Substitutions in an antibody Fv designed against human PPT2

The target was human lysosomal thioesterase PPT2, with the sequence: SYKPVIVVHGLFDSSYSFRHLLEYINETHPGTVVTVLDLFDGRESLRPLWEQVQGFREAVVPIMAKAPQGVHLICYSQGGLVCRALLSVMDDHNVDSFISLSSPQMGQYGDTDYLKWLFPTSMRSNLYRICYSPWGQEFSICNYWHDPHHDDLYLNASSFLALINGERDHPNATVWRKNFLRVGHLVLIGGPDDGVITPWQSSFFGFYDANETVLEMEEQLVYLRDSFGLKTLLARGAIVRCPMAGISHTAWHSNRTLYETCIEPWLS

The starting antibody Fv, numbered sequentially along each chain, was: VH: QVQLVQSGAEVKKPGSSVKVSCKASGGTFSNYAISWVRQAPGQGLEYLGYIIPEYGTANYNEKFKGRVTITADKSTSTAYMELSSLRSEDTAVYYCARNYKWFDTSAWGMDVWGQGTMVTVSS VL: DVVMTQSPLSLPVTLGQPASISCRSSQSLVHSDGNTYLYWFQQRPGQSPRRLIYKVSNRDSGVPDRFSGSGSGTDFTLKISRVEAEDVGVYYCMQGTYWPPTFGQGTKLEIK

The two are predicted to dock like this:
């Protein structure tokens, strides 16, 4: 039998968005128990990410307890950050495959319709003024906003991303790293035609330097210092990178070729 | 200096398949994405799909999905394009082209091209 | 798919005179990262395509400085300041911002 699958959605999203993914799993892995978590739907996805992590943690505990052989996580967009934090804060998780579906793992520095809706006079170059304030950090979008031109503000003000990346000192950093390293595989999925995640390489732990040149995962300080375990995972052969061009942000969970290539092999 | 050398011309009957090879030299094949483009006689250029050899990930223009398979062999630095269920409309020159670094968005612009492989489909 | 429309489709030019080729896209080619992935290719008679220009205005290595690209959004131009005999061929624009990449119909440049 196949391990249970837990699905975590993204910003302004809900469990409904994954109906095609559920069909694909049923076709290739019949009998798999798939739970799409129905928490923080729609506007509730704007609540602080630590609140979302707490709520999702409470939901996954009984599912994991019923599956001592392990579970898989499929986490989409903002949901991939929630899932990475879950893996850090849970000392008893039994996740085999953590599948990150076009998630802004190193942050976001791009204009989106949702940002324009929330902050209509703002552009990516000036959002740091809002996001790196205590008020701004009450919105999930700002919890992973990463302005490469104001790194000092990011490091001081980020209440979520800088902490889970080990970019700012935290008393739990060593424990979080130990917990995250318990994952069997980290499967990174993304591509240049995403259109929302900026830079799209954030889904592979790449990000801009101060000149907006994208540096790969292996060039990032958090990798080089092994702040939360990326270098260890890569050396262990546990990181799978599955880039695919031709897929827009809303299509990652509804593209059969993407599923068959990047997801299906990891749903043991 | 990167070069892409393709296999020779082919004459095929309708309903059969063809497999064109594209061997890369003078660079780091694992960093590339290899695209395939065709040009019917007297016509313009048409994109077929690509492969990223390091990860084996390929995607195809929807127009050709189901008939085109793109693969790569890292040990020989060679990409392959196979087109099945050939029709007379598939008569064209088939090109491979390199995108020098899949991770760099600007590199997807096909900066180095192979010499082309003429495929003629006739009964 | 993004439609790329070139004009003119045929361009007879006197040696030493300027040439200008227009390319229009059916939608903006500005990528979410702020760049515009618009390319120009030259195909000389009997040869494979050769990339001339990437990201609207950047010349590739070995491309003469008489070639220049410009434009934004949906409207783009390739200019040759002084046409030479070796410039004979077909010129294609291509967009790489949206999947799949798509080409214009081509502009055949001929010497009068």
């Amino acid at each position: 039998s196949y391990k249970p699958v837990i699905v975590v959605h993204g910003l302004f999203d809900s469990s409904y968005s994954f109906r095609h993914l559920l069909e694909y799993i049923n076709e290739t892995h019949p009998g798999t128990v798939v739970t799409v978590l129905d928490l923080f739907d729609g506007r509730e996805s704007l609540r602080p990410l630590w609140e979302q992590v707490q709520g999702f943690r409470e939901a996954v505990v009984p599912i994991m307890a019923k599956a001592p052989q392990g579970v898989h996580l499929i986490c989409y967009s903002q949901g991939g950050l929630v899932c990475r934090a879950l893996l850090s804060v849970m000392d008893d998780h039994n996740v085999d495959s953590f599948i990150s579906l076009s998630s802004p793992q190193m942050g976001q520095y791009g204009d989106t319709d949702y940002l324009k809706w929330l902050f209509p006079t703002s552009m990516r170059s000036n959002l740091y003024r809002i996001c790196y304030s205590p008020w701004g950090q009450e919105f999930s979008i700002c919890n992973y906003w990463h302005d490469p031109h104001h790194d000092d503000l990011y490091l001081n003000a980020s209440s979520f991303l800088a902490l889970i990346n080990g970019e700012r000192d935290h008393p739990n950093a060593t424990v979080w790293r130990k917990n995250f390293l318990r994952v069997g595989h980290l499967v990174l999925i993304g591509g240049p035609d995403d259109g929302v995640i900026t830079p799209w390489q954030s889904s592979f732990f790449g990000f801009y330097d101060a000149n907006e040149t994208v540096l790969e995962m292996e060039e990032q300080l958090v990798y080089l210092r092994d702040s939360f375990g990326l270098k260890t995972l890569l050396a262990r052969g546990a990181i799978v990178r599955c880039p695919m061009a031709g897929i827009s942000h809303t299509a990652w969970h509804s593209n059969r070729t993407l599923y068959e290539t990047c997801i299906e092999p990891w749903l043991s | 200096q990167v070069q892409l050398v393709q296999s020779g011309a082919e004459v095929k009957k309708p309903g059969s398949s063809v497999k064109v090879s594209c061997k890369a030299s003078g660079g780091t094949f694992s960093n590339y994405a290899i695209s395939w483009v065709r040009q019917a006689p007297g016509q313009g250029l048409e994109y077929l799909g690509y492969i990223i050899p390091e990860y084996g990930t390929a995607n195809y223009n929807e127009k050709f999905k189901g008939r085109v398979t793109i693969t790569a062999d890292k040990s020989t630095s060679t990409a392959y394009m196979e087109l099945s269920s050939l029709r007379s409309e598939d008569t064209a020159v088939y090109y491979c082209a390199r995108n020098y670094k899949w991770f760099d968005t600007s590199a997807w612009g096909m900066d180095v091209w192979g010499q082309g492989t003429m495929v003629t489909v006739s009964s | 798919d993004v439609v790329m429309t070139q004009s003119p489709l045929s361009l007879p030019v006197t040696l030493g005179q300027p040439a200008s080729i227009s390319c229009r896209s059916s939608q903006s080619l500005v990528h979410s990262d702020g760049n515009t992935y618009l390319y120009w290719f030259q195909q000389r008679p009997g040869q494979s395509p050769r990339r001339l220009i990437y990201k609207v205005s950047n010349r590739d290595s070995g491309v003469p400085d008489r070639f220049s690209g410009s434009g934004s959004g949906t409207d783009f131009t390739l200019k040759i300041s002084r046409v030479e005999a070796e410039d004979v061929g077909v010129y294609y624009c291509m967009q790489g911002t949206y999947w799949p990449p798509t080409f214009g119909q081509g502009t055949k440049l001929e010497i009068k």

All structures and binding outcomes described here were computational estimates, and none was measured.

When heavy-chain Y100S was introduced, the prediction was for much looser binding. Heavy-chain Y100 had made no stable contact with the target, and the variant could not be placed on PPT2 with confidence. The tyrosine may have supported the shape of CDR-H3 in this particular sequence, but the contacts did not explain the loss. The starting design was retained.

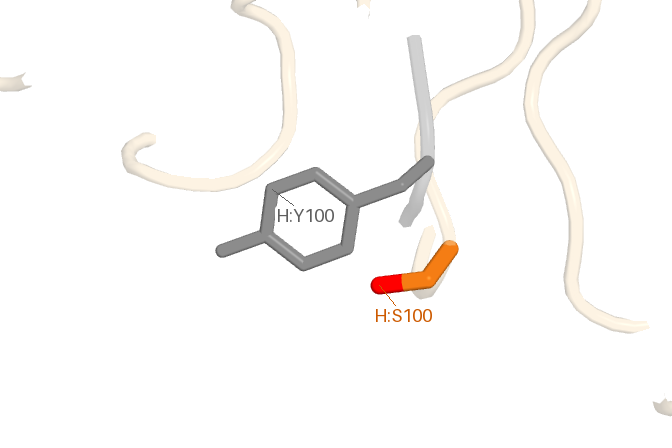
Heavy-chain Y100S, with the old side chain gray and the new one orange; target residues, blue in close-ups, are too distant to be drawn here. Each close-up shows one of several predicted models, with close polar atoms joined by dashes; some don't hold up in repeat predictions, and the text doesn't count them.

The heavy-chain T105S/A107P variant was predicted to be roughly affinity-preserving. In CDR-H3, T105 had formed a hydrogen bond with target W200, whereas serine only grazed target Q201. Proline packed against target P192, where alanine had had no stable contact. Heavy-chain F103 also reached target F204, while light-chain S32 left target G195. These gains and losses may have cancelled, and neither substitution was kept.

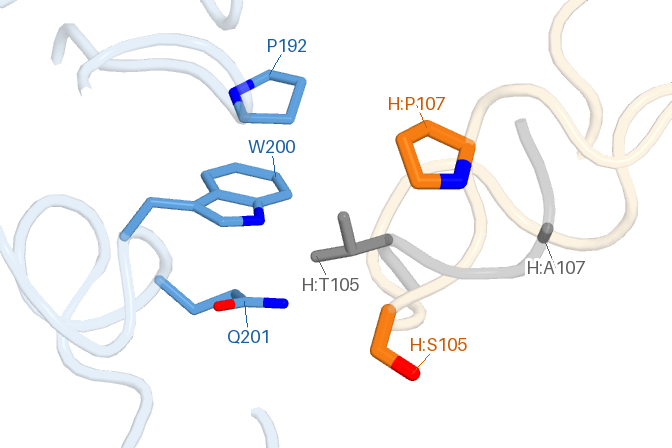
Heavy-chain T105S/A107P with target P192, W200 and Q201.

Computed affinity after light-chain H31R was essentially unchanged. This CDR-L1 arginine kept the histidine's hydrogen bond to the backbone of target P192, and its positive charge added a salt bridge with target D193. Heavy-chain W102 and F103 gained packing, but heavy-chain I52, Y55 and T57 lost contacts along target R241 to P243, possibly offsetting the benefit. The starting design remained the best design so far.

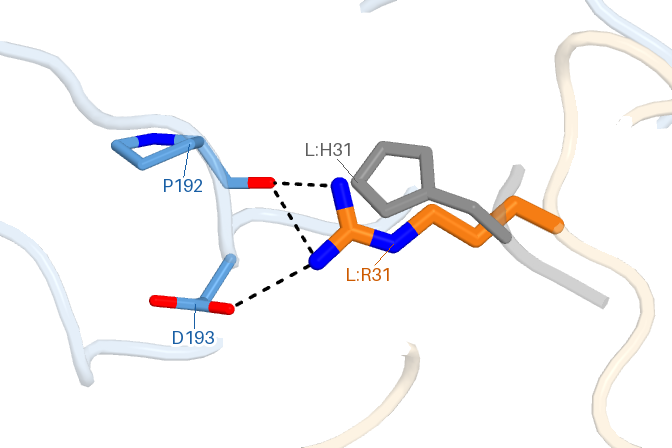
Light-chain H31R with target P192 and D193.

With heavy-chain T57S and light-chain S32F, affinity was expected to fall sharply. Heavy-chain T57, in CDR-H2, had rested against target C242 and P243 and hydrogen-bonded to the backbone of the latter, while light-chain S32 had lain against target G195. No reliable binding arrangement emerged for the variant. A phenyl ring may have been too bulky beside the target loop, or the threonine methyl group may have been missed. Both substitutions were discarded.

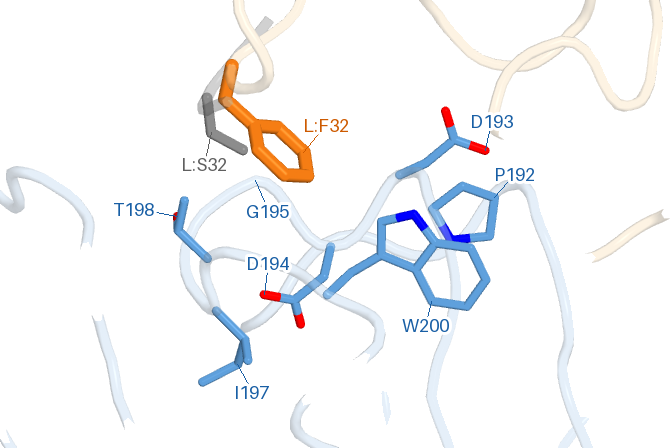
Light-chain S32F with target P192 to G195, I197, T198 and W200.

Predicted binding after heavy-chain A33Y and light-chain H31R/S32T was greatly improved. The CDR-H1 tyrosine reached target P192 and A245, where alanine had made no lasting contact, and light-chain R31 again paired with target D193. Light-chain T32 exchanged the serine's contact with target G195 for packing against target G110, D111, T112 and T198, with a backbone-to-backbone hydrogen bond to D111 and a hydrogen bond to T198. Threonine offers both a hydroxyl and a methyl group in little space, which plausibly suited this site.

Elsewhere, heavy-chain W108 gained a hydrogen bond to target D193, and heavy-chain T105 lost its bond to target W200. Because H31R alone had been neutral, the gain probably required one or both of the other substitutions, although their shares could not be separated. All three were carried forward.

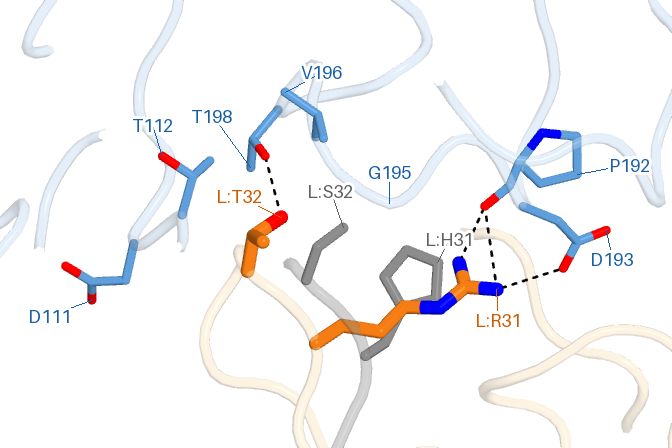
Light-chain H31R/S32T with target D111, T112, P192, D193, G195, V196 and T198.

Introducing heavy-chain T105S and light-chain T32Y gave looser modelled binding than the best design so far. Heavy-chain position 105 stayed at the margin of the interface. The light-chain tyrosine lay against target G195 and hydrogen-bonded to the backbone of target P192, giving up the threonine's contacts with target G110 to T112 and T198. Heavy-chain Y33, I52 and Y55 also lost packing. The likelier cause was a ring too large for the threonine's site, and the design was set aside.

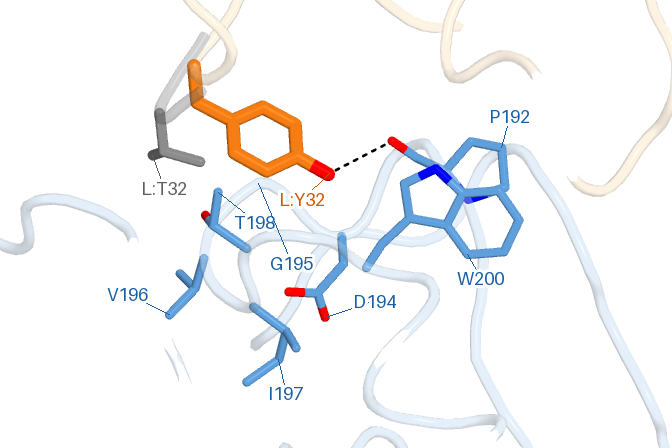
Light-chain T32Y with target P192, D194 to T198 and W200.

The heavy-chain D104L variant was computed to be about affinity-neutral. Aspartate and leucine alike only brushed target W200 and Q201, and light-chain T32 lost its contact with target G110. Exchanging a charge for a hydrophobic group apparently mattered little at so peripheral a CDR-H3 position, and the aspartate was retained.

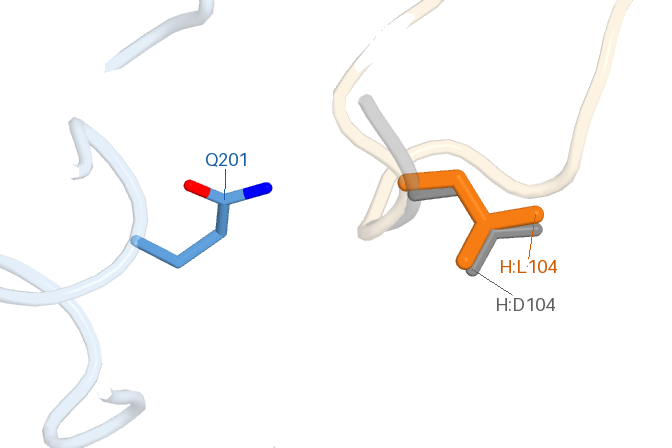
Heavy-chain D104L with target Q201.

Predicted affinity after heavy-chain F103L and light-chain T32S was greatly reduced. In CDR-H3, F103 had spread across target Q201, V214, L215 and E216. Leucine kept the backbone hydrogen bond to target Q201 but packed only against target W200 and Q201. The light-chain serine preserved both of the threonine's hydrogen bonds, yet its packing shrank to target T198. Since the hydrogen bonds survived, lost packing at either or both sites was the probable cause. Neither substitution was adopted.

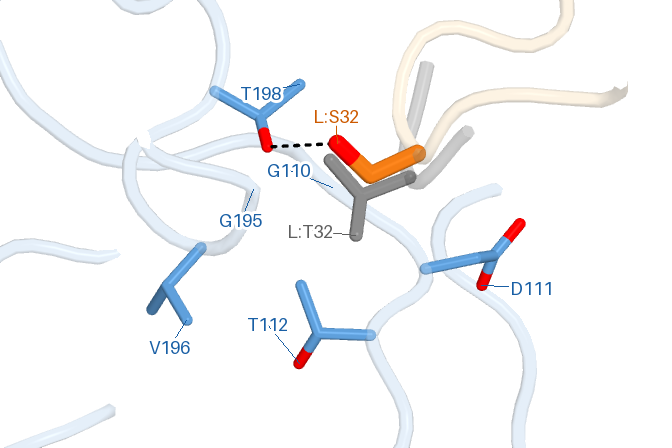
Light-chain T32S with target G110 to T112, G195, V196 and T198.

In the case of heavy-chain F103L/W108Y with light-chain T32S, affinity was expected to decrease steeply. Leucine reached target E216 this time but still missed V214 and L215. Serine hydrogen-bonded to target D111, G195 and T198 without the threonine's packing. The CDR-H3 tyrosine maintained the tryptophan's contacts with target D193, though not with A245. The two substitutions shared with the preceding design were the likely source of the loss, and this design was also dropped.

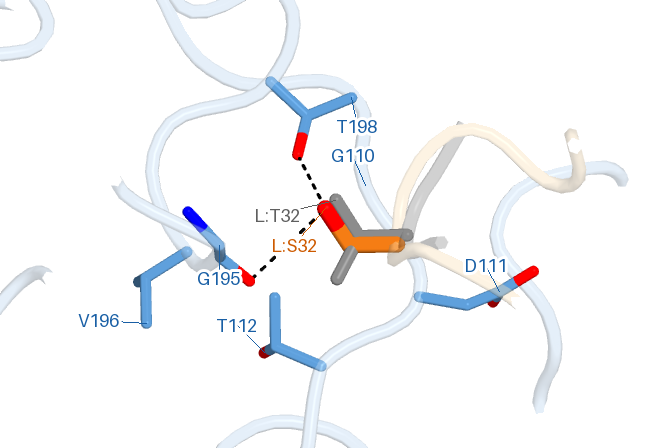
Light-chain T32S beside target G110, D111, T112, G195, V196 and T198.

Modelled binding after heavy-chain W108Y alone was slightly improved. Like tryptophan, tyrosine packed against target D193 and hydrogen-bonded to it, suggesting that a smaller aromatic donor sufficed beside this carboxylate. Its contact with target A245 disappeared, as did that of heavy-chain Y33 with target P192, so the contacts did not account for the small gain. This became the best design so far.

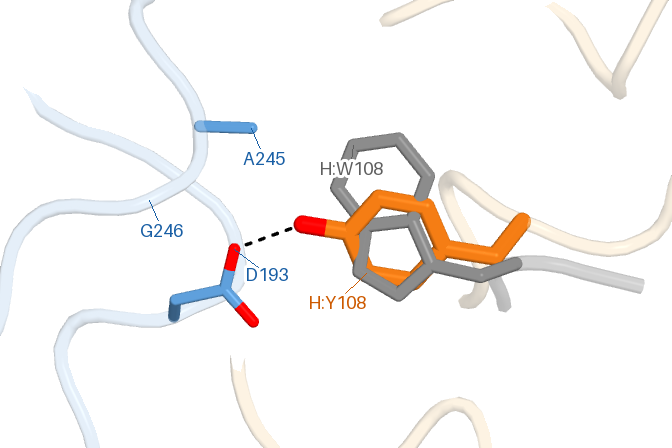
Heavy-chain W108Y with target D193, A245 and G246.

When heavy-chain N99G/T105S was introduced, predicted binding held about steady. Neither asparagine nor glycine at this CDR-H3 position engaged the target, but serine hydrogen-bonded to target W200 and Q201, which threonine had only skimmed. Heavy-chain Y108 gained contacts with target A245 and G246, while light-chain T32 lost its hold on target D111 and T112. The changes may have balanced, and the design was not taken forward.

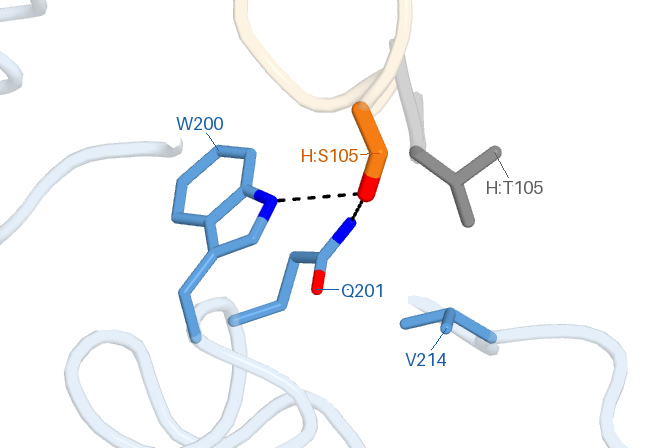
Heavy-chain T105S with target W200, Q201 and V214.

The heavy-chain N99G/Y100S/T105S variant was predicted to be slightly affinity-enhancing. Positions 99 and 100 had no stable target contact before or after, and position 105 remained in glancing contact around target W200 and Q201, so the contacts offered no explanation. Only Y100S distinguished this design from the preceding one, although it had been very damaging in the starting design. Its effect thus appeared to depend on the surrounding sequence, perhaps through the conformation of CDR-H3. All three substitutions were kept.

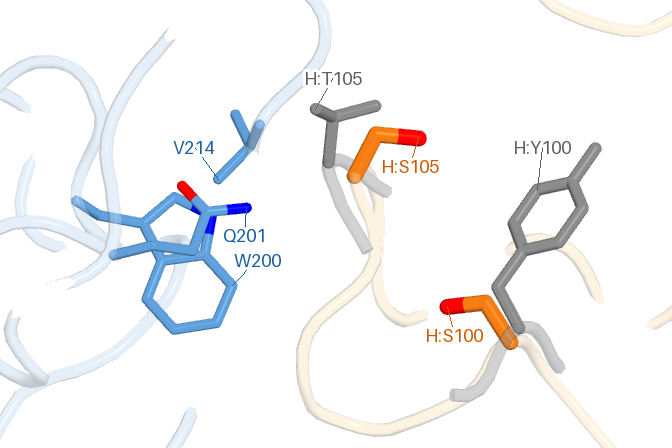
Heavy-chain Y100S/T105S with target W200, Q201 and V214.

Computed affinity after heavy-chain A107P was about the same as that of the best design so far. Proline settled against target P192, which alanine had scarcely reached, while light-chain T32 lost its packing against target T112. As in its earlier pairing with T105S, the added nonpolar contact brought no evident net benefit, and alanine was retained.

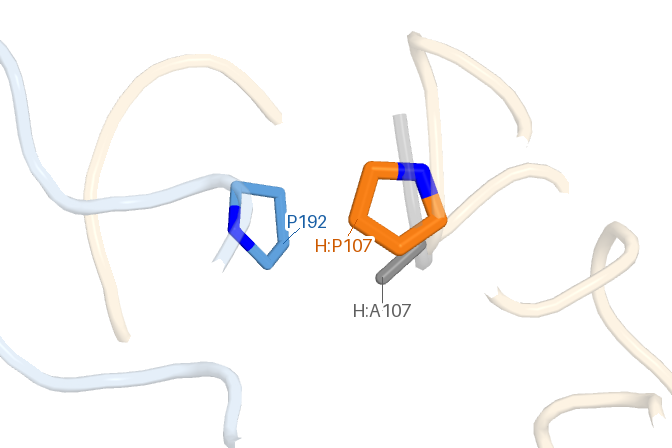
Heavy-chain A107P with target P192.

With heavy-chain Y108R and light-chain D33Q, affinity was expected to decrease. Arginine formed a salt bridge with target D193 but lacked the tyrosine's packing. In CDR-L1, glutamine packed against target T198 and hydrogen-bonded to target Y208, replacing the aspartate's backbone hydrogen bond to target R124. Alongside it, light-chain R31 lost its bond to target P192, and light-chain T32 its packing against target D111 and T112. Either the missing ring or a displaced CDR-L1 could have been responsible, and neither substitution was kept.

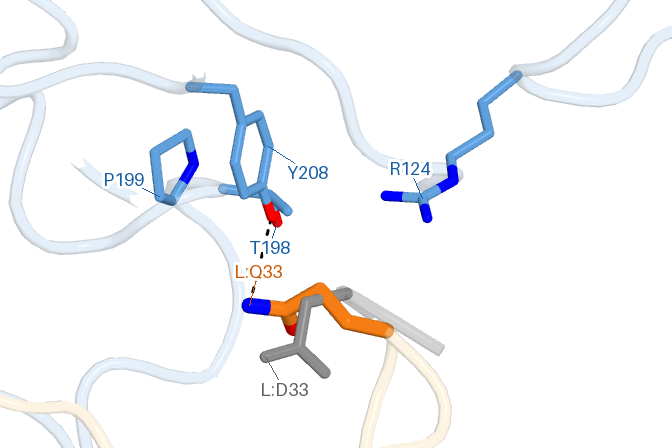
Light-chain D33Q with target R124, T198, P199 and Y208.

Predicted binding after heavy-chain G109Y was little changed. Neither residue made a persistent contact with the target, so the added CDR-H3 ring presumably lay clear of the interface. Glycine was retained.

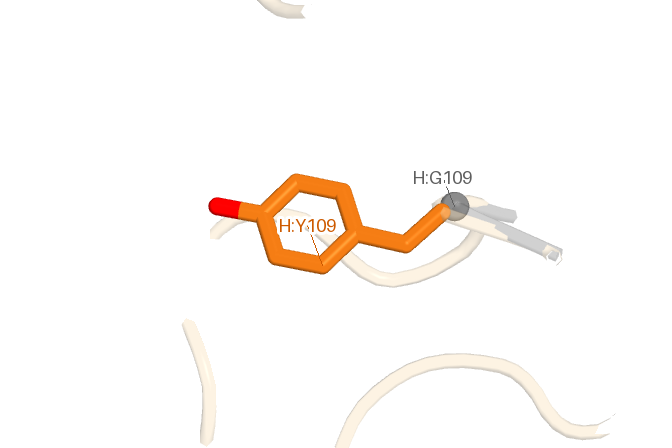
Heavy-chain G109Y, with no target residue near enough to be drawn.

The best design overall carried heavy-chain A33Y/N99G/Y100S/T105S/W108Y and light-chain H31R/S32T. It was predicted to bind far better than the starting design, and its interface was modelled with confidence. Its sequence was: VH: QVQLVQSGAEVKKPGSSVKVSCKASGGTFSNYYISWVRQAPGQGLEYLGYIIPEYGTANYNEKFKGRVTITADKSTSTAYMELSSLRSEDTAVYYCARGSKWFDSSAYGMDVWGQGTMVTVSS VL: DVVMTQSPLSLPVTLGQPASISCRSSQSLVRTDGNTYLYWFQQRPGQSPRRLIYKVSNRDSGVPDRFSGSGSGTDFTLKISRVEAEDVGVYYCMQGTYWPPTFGQGTKLEIK

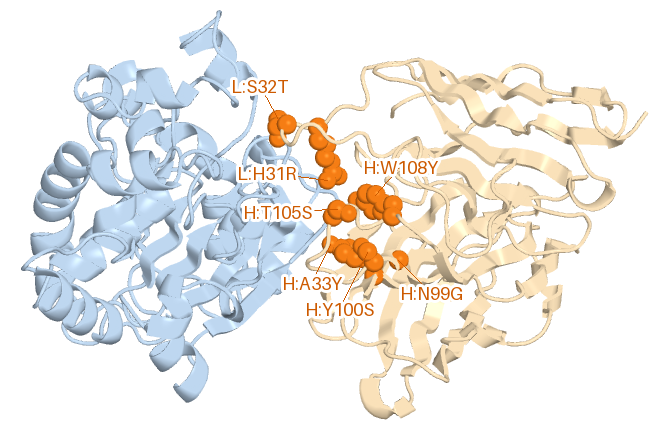
The final complex, with the target pale blue, the binder pale orange and side chains that differ from the start as orange spheres.

Taken together, the predictions favored a binder that held several neighboring patches of PPT2. Along target R241 to A245, heavy-chain Y33, Y50, I52, Y55 and W102 supplied aromatic or hydrophobic packing, while heavy-chain Y50, T57 and N59 hydrogen-bonded to the backbone. Target D193 was best met by an aromatic hydrogen-bond donor at heavy-chain position 108, with tyrosine slightly ahead of tryptophan, accompanied by light-chain R31 and W99. The favored designs also had phenylalanine at heavy-chain position 103, spanning target Q201 and V214 to E216, and a small, branched, polar threonine at light-chain position 32, bridging target G110 to T112 and T198.

The predictions disfavored designs with an aromatic residue at light-chain position 32, with smaller side chains at both that position and heavy-chain position 103, or with heavy-chain Y108R and light-chain D33Q, although each was examined only in combination. Single substitutions at heavy-chain positions 104, 107 and 109 offered little, and serine at heavy-chain position 100 was favorable only in an altered background. An added salt bridge or hydrogen bond was not in itself enough to improve predicted binding when established packing was lost.